Student: The target is a MADS-box domain-containing protein from Pleosporales, possibly just one domain of it: MTPTSRQALPHTRSRRAANNNFQKLTKTLHQKLTKLCLEYDTQVYFLAYRNGRFSGFVSANEAGQPWLPPGQETLVGLTHY

The starting antibody Fv, with heavy (HC) and light (LC) chains each numbered sequentially, is: VH: QVQLVQSGAEVKKPGSSVKVSCKASGGTYFNYAYSWVRQAPGQGLEWMGWIVLSDGDTNYAQKFQGRVIITADESSNTAYMELNSLKSEDTAVYYCAKRVLLALIENGKPPPKGKPIWGQGTMVTVSS VL: DIVLTQTPLSLPVSLGDQASISCRSSQSLLDSNGNNRLHWYLQKPGQSPKLLIYKASNRSSGVPDRFSGSGSGTDFTLKISRVEAEDLGVYFCSQSRPGVPPTFGAGTKLELK

Co-folded model of the target and the binder:
């Protein structure tokens, strides 16, 4: 019996399955956000942080320019007139 | 940059059908709304319909409802427009145009910017 | 459907002239976010249309500042302060008001006298 014959642990498969599920969910989210932009004339910005990386989606106008949402400071200021 | 390459010119008889393809090549970070717009010789532009590539949602202009079928193949990044029951009035250059609806955000990259792009056009001539 | 009426249909000019093109909409193009959903395209001879101005007054990237758009609601204008040879072609206005089919004006041909 050698220790190397037991290195294929189930948690490696669980990490791959979790990454596949994350990608499937983000594709579904992409489709839903696209419907909001088209059907409800909505500007969206979605940002996720996972495994030390940023990813997300942002709506674009008719010239293909991404929407620039207000920063948190600006957004809070809008509510304190 | 992204290019849209359309299928070649076609000569058709009245009553027949035509199917024009539009393949996107190159580019990155796109979401899929393709419009089909036609231009009769010496005339203006006329919107026919659009498709969202990722889910196949379509919307047709009332004038073409029942005669036009817009489809897409996400795996080949290609949109199609089929026009049935052709008449001489359907003689036109047919354009596809792509618009970015939702751009990807990736670590270390600015969100992509891209003007709407148009294919080179496909001349369809309907004559007896 | 929203009808866009362009005037003039033909605009003969000399190089260096100022040019002005009108687009009138049968319905307001002001959306719920306060944007005028009116756009201008140029189709040069033998080419497909290219976006010049979006949302009435915003220049697309790479468009020279001699092009300007103005107007609101139903009345819109495209101006070229000094016409150059590369500006010749057909100009179209278009609308993208949410919930209705997009439409185009009939076009204005900018040509040399």

Tutor: Every structure and outcome here is a computed prediction, with no experimental confirmation.

Student: What happens to binding if we go with HC Arg99Tyr?

Tutor: It is predicted to weaken. This CDR-H3 arginine rests against target Glu62, and with tyrosine the complex cannot be placed reliably. A positive side chain may suit that acidic neighbour better than a bulky ring does.

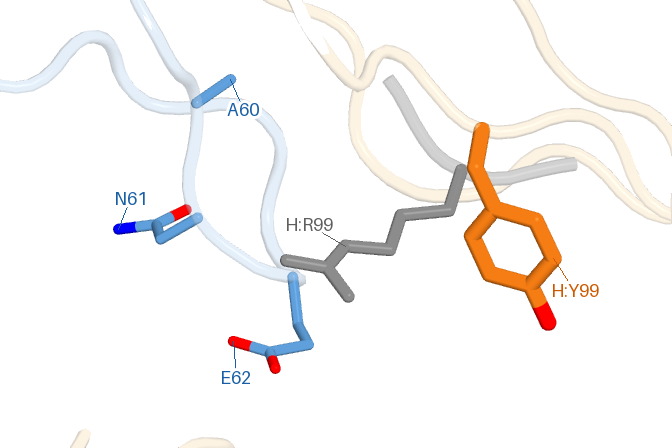
HC Arg99Tyr near target Ala60, Asn61 and Glu62, with the old side chain gray, the new one orange and the target blue. Dashes in these pictures mark polar contacts in a single prediction; only those that persist from model to model count as bonds in the text.

Student: Rate HC Ile105Ala/LC Asp31Thr: helps, hurts, or neutral?

Tutor: Hurts, by prediction. In the incumbent, our best design so far, HC Ile105 lies across target strand residues Tyr45, Gly56, Phe57 and Val58, while LC Asp31 sits near target Asp41. The variant yields no trustworthy structure. Lost hydrophobic packing is a plausible cause, but this step cannot separate the edits.

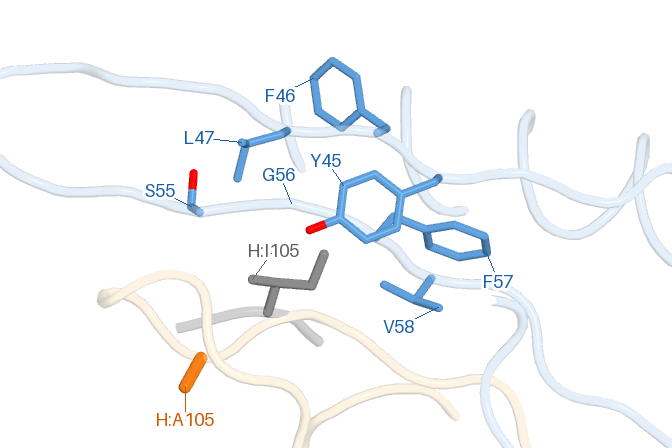
HC Ile105Ala beside target Tyr45, Gly56, Phe57 and Val58.

Student: Is HC Leu104Arg/HC Pro112Ser an improvement over the incumbent?

Tutor: No, it is predicted to be on par. The leucine leans on target Phe57, which arginine only grazes, and serine gives up the proline's faint contact with target Gly64 and Pro66. HC Asn107 loses its hydrogen bonds to target Phe54, perhaps offset by new packing elsewhere in CDR-H3.

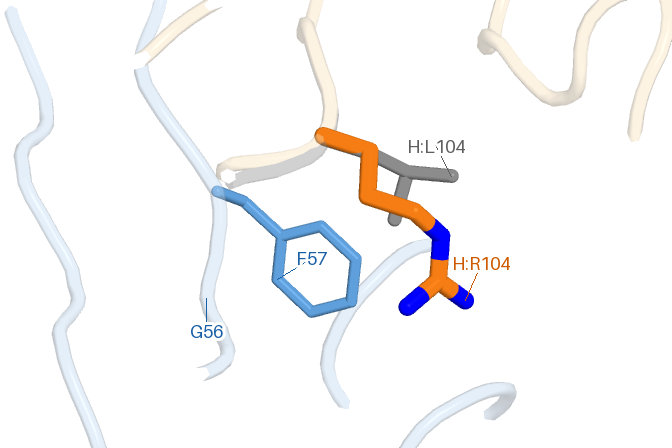
HC Leu104Arg beside target Gly56 and Phe57.

Student: What happens with HC Leu102Ala?

Tutor: Predicted binding is roughly unchanged, so the starting design stays. Leucine reaches target His30, Leu33, Phe57 and Ser59, whereas alanine keeps only Phe57. Apparently a side chain can touch a broad patch yet contribute little overall.

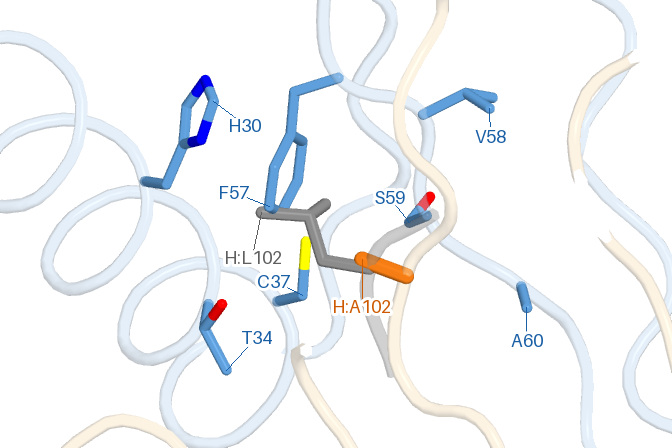
HC Leu102Ala among target His30, Phe57 and Ser59.

Student: How would you rate HC Leu102Ala/LC Asp31Thr?

Tutor: It helps in the prediction, and both edits enter the incumbent. The alanine again touches only target Phe57. In CDR-L1, an aspartate facing the like charge of target Asp41 becomes a threonine that packs against it and hydrogen-bonds to it. LC Asn35 also gains a bond to that residue. Since the alanine alone is neutral, the threonine probably drives the gain, which also points to HC Ile105Ala as the trouble in the second step.

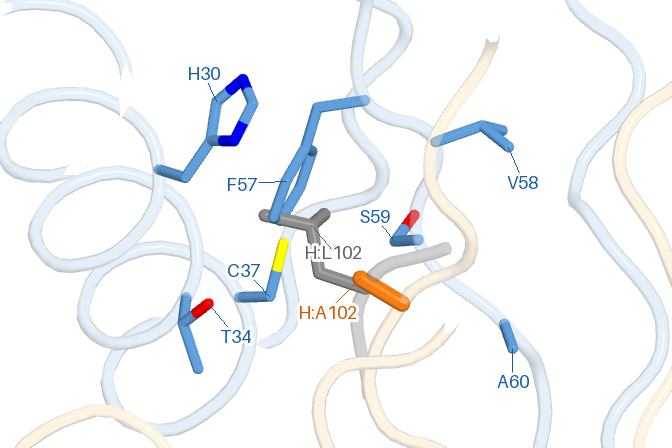
HC Leu102Ala, from the paired edit, with target His30, Phe57 and Ser59.

Student: Does LC Gly99Arg improve on that?

Tutor: Yes, it is a predicted improvement, and it is kept. This CDR-L3 glycine has no lasting contact with the target. Arginine lies against target Glu39 and Tyr40 at the end of a helix and hydrogen-bonds to the Glu39 backbone. Reaching that surface seems to outweigh a lost salt bridge between HC Asp55 and target Lys35.

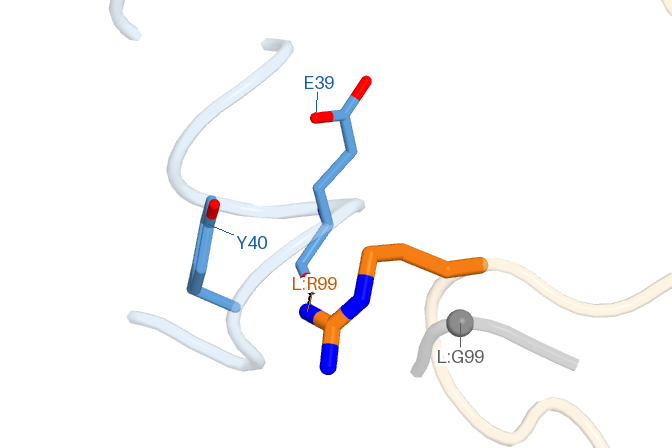
LC Gly99Arg beside target Glu39 and Tyr40.

Student: What does HC Ala103Tyr do to binding?

Tutor: Modelled binding improves, and the edit carries forward. Alanine offers just a backbone hydrogen bond to target Val58. Tyrosine retains it, covers target Ala60, Gly64 and Pro66, and bonds to the Gly64 backbone. A ring with a polar tip seems well suited to this loop. HC Pro111 and HC Gly114 give up contacts there, while the HC Asp55 salt bridge returns.

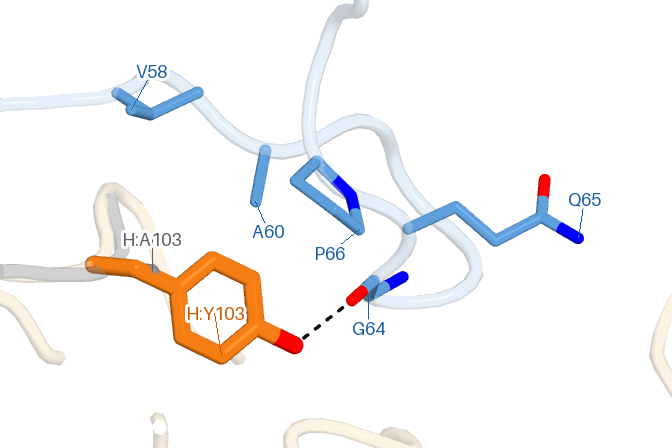
HC Ala103Tyr with target Val58, Ala60, Gly64 and Pro66.

Student: Does HC Tyr103Leu help, hurt, or neither?

Tutor: It is predicted to hurt, so tyrosine stays. Leucine preserves the backbone bond to target Val58 and touches Pro66, but loses Ala60 and Gly64. Hydrophobicity alone appears insufficient without tyrosine's reach or hydroxyl.

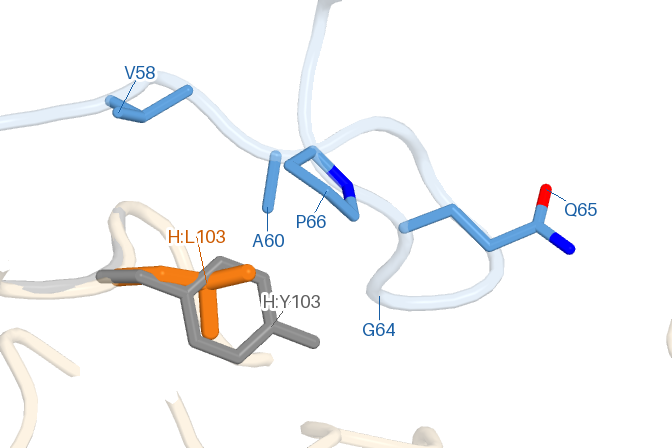
HC Tyr103Leu with target Val58, Ala60, Gly64 and Pro66.

Student: Is HC Ile105Asn/LC Asn35Leu better than the incumbent?

Tutor: No, predicted binding falls sharply. At HC 105, asparagine keeps the backbone bond to target Gly56 but loses isoleucine's packing against Tyr45, Leu47, Gly56 and Val58. At LC 35, leucine forfeits the hydrogen bond to target Asp41 and scarcely reaches it. A polar group now faces a greasy patch and a greasy group faces a charge, so either edit or both could be responsible.

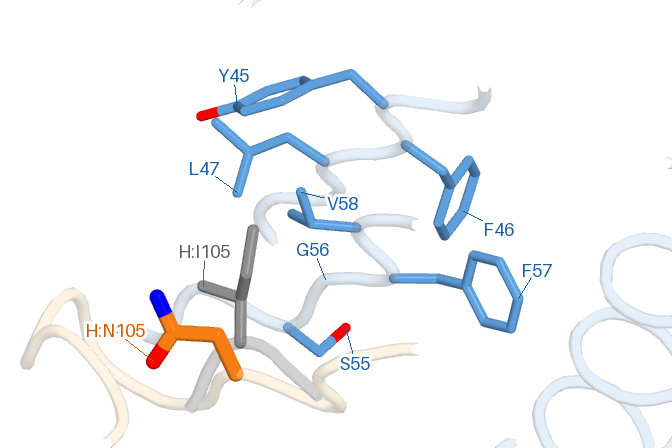
HC Ile105Asn beside target Tyr45, Leu47, Gly56 and Val58.

Student: What if we go with HC Arg99Lys/HC Gly114Gln?

Tutor: The prediction hardly moves, and neither edit is kept. Arginine by now bonds to the target's Ala60 backbone as well as resting on Glu62; lysine merely brushes Glu62. Glutamine, like glycine, skims target Ala63 and Gly64. Given the earlier tyrosine result, positive charge at HC 99 may matter more than exact contacts.

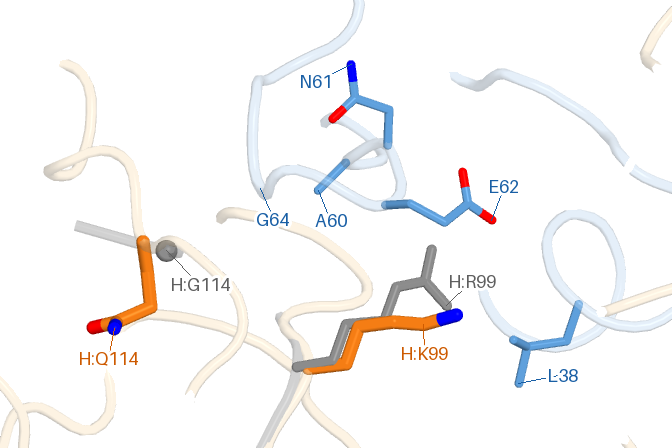
HC Arg99Lys/HC Gly114Gln near target Ala60, Glu62 and Gly64.

Student: Rate LC Arg99Asn: helps, hurts, or neutral?

Tutor: Neutral, as computed, so arginine remains. Asparagine loses the packing against target Glu39 but still bonds to its backbone. That suggests this position does not need a positive charge, despite its acidic neighbour.

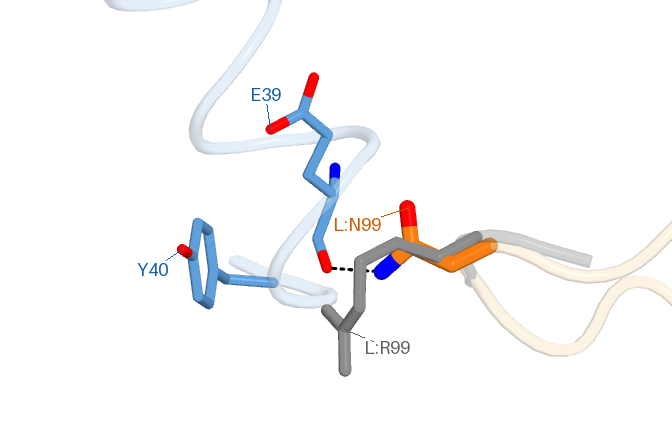
LC Arg99Asn beside target Glu39 and Tyr40.

Student: Is HC Leu101Phe an improvement?

Tutor: No, it is a predicted setback. Both residues sit against Thr34 and Leu38 on the target's helix and share a backbone bond with target Ala60. HC Phe30 loses touch with target His30, but that also happens in neutral steps. The contacts do not explain this result.

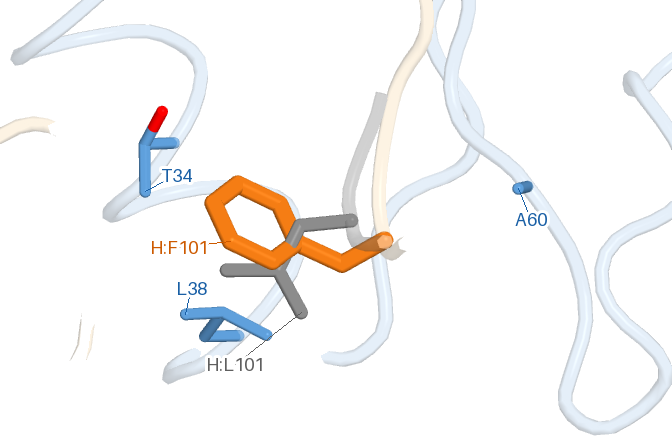
HC Leu101Phe with target Thr34, Leu38 and Ala60.

Student: What happens to binding with HC Val52Gln/LC Arg99Val?

Tutor: It is expected to stay about the same, and the incumbent stands. Either residue at HC 52 only grazes target Thr34 and Leu38. At LC 99, valine touches target Glu39 without arginine's hydrogen bond. The salt bridges from HC Asp55 and HC Asp57 to target Lys35 disappear, suggesting they are dispensable here.

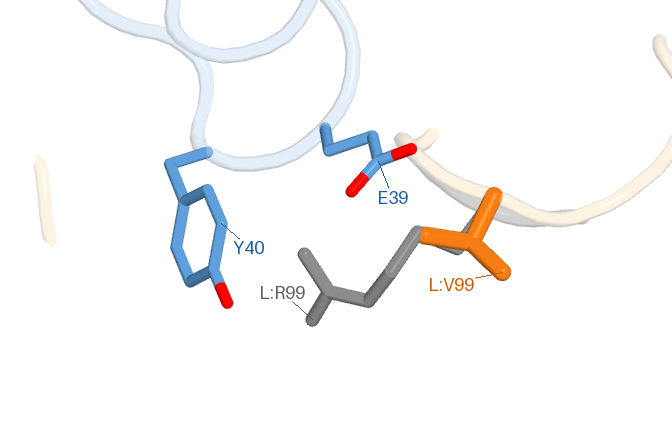
LC Arg99Val beside target Glu39 and Tyr40.

Student: How do you rate HC Pro110Ile/HC Lys113Pro?

Tutor: It helps predicted binding, and both edits are kept. Neither old residue holds a stable contact in the incumbent. Now isoleucine meets target Val58 and proline meets target Pro66. HC Gly108 gains a backbone bond to target Phe54 as HC Asn107 loses some contacts nearby. Added nonpolar packing may explain the gain, though neither edit can be credited alone.

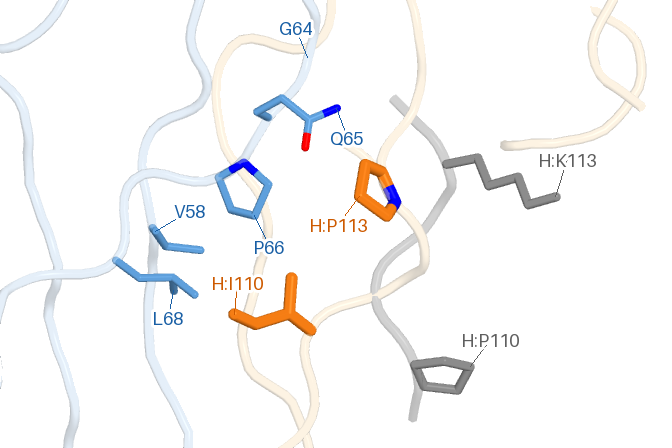
HC Pro110Ile/HC Lys113Pro near target Val58, Pro66 and Leu68.

Student: Does HC Gly114Pro beat the incumbent?

Tutor: No, it is predicted to be far worse. Both residues make only glancing contact with target Ala63 and Gly64. HC Arg99 loses its bond to target Ala60, but the neutral lysine variant lacks that too, so contacts explain little. Since glutamine is tolerated at HC 114 in that variant, proline's rigid backbone may be the problem, especially directly after HC Pro113.

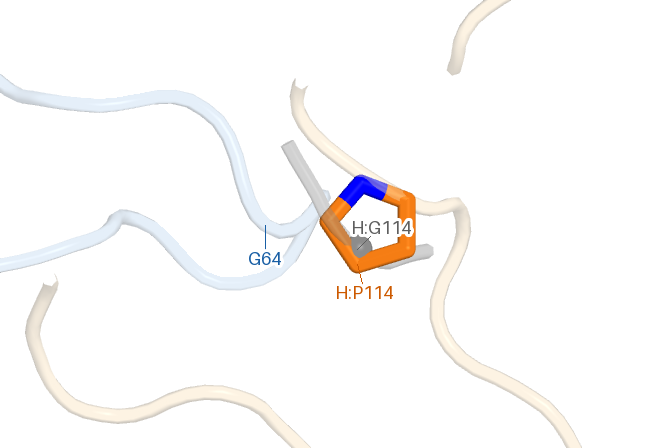
HC Gly114Pro beside target Gly64.

Student: Which design is best overall?

Tutor: The one carrying HC Leu102Ala/Ala103Tyr/Pro110Ile/Lys113Pro and LC Asp31Thr/Gly99Arg. It is predicted to bind far better than the start, with a confidently modelled interface.

Its sequence is: VH: QVQLVQSGAEVKKPGSSVKVSCKASGGTYFNYAYSWVRQAPGQGLEWMGWIVLSDGDTNYAQKFQGRVIITADESSNTAYMELNSLKSEDTAVYYCAKRVLAYLIENGKIPPPGKPIWGQGTMVTVSS VL: DIVLTQTPLSLPVSLGDQASISCRSSQSLLTSNGNNRLHWYLQKPGQSPKLLIYKASNRSSGVPDRFSGSGSGTDFTLKISRVEAEDLGVYFCSQSRPRVPPTFGAGTKLELK

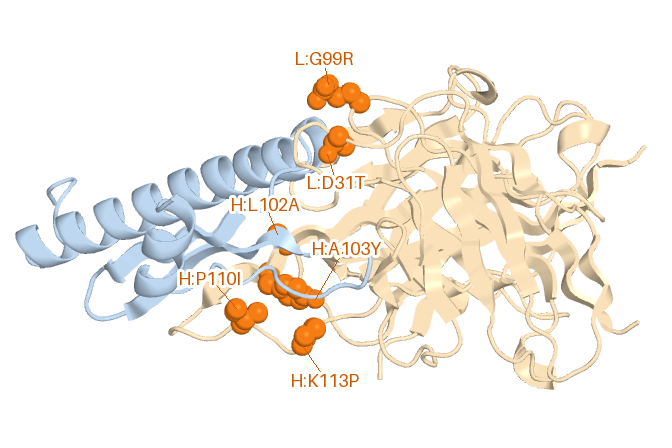
The whole final complex, with the target pale blue, the binder pale orange and side chains that differ from the start as orange spheres.

Student: So what does this target want from a binder?

Tutor: The predictions favor a CDR-H3 that pairs backbone to backbone with the target's strand, through HC 101, 103, 105 and 107 to target Ala60, Val58, Gly56 and Phe54. They prefer leucine at HC 101 against the helix, tyrosine at HC 103 against the loop, and a sizeable hydrophobic residue such as isoleucine at HC 105. Isoleucine at HC 110 and proline at HC 113 are favored together, while alanine suffices at HC 102.

Around the acidic surface, they favor uncharged hydrogen-bonding residues at LC 31 and probably LC 35, and a positive residue at HC 99. At LC 99, a side chain that reaches target Glu39 appears to be enough.

They argue against a negative charge facing target Asp41, the aromatic replacements tried at HC 99 and 101, proline at HC 114 and, judging from paired edits, a small or polar residue at HC 105.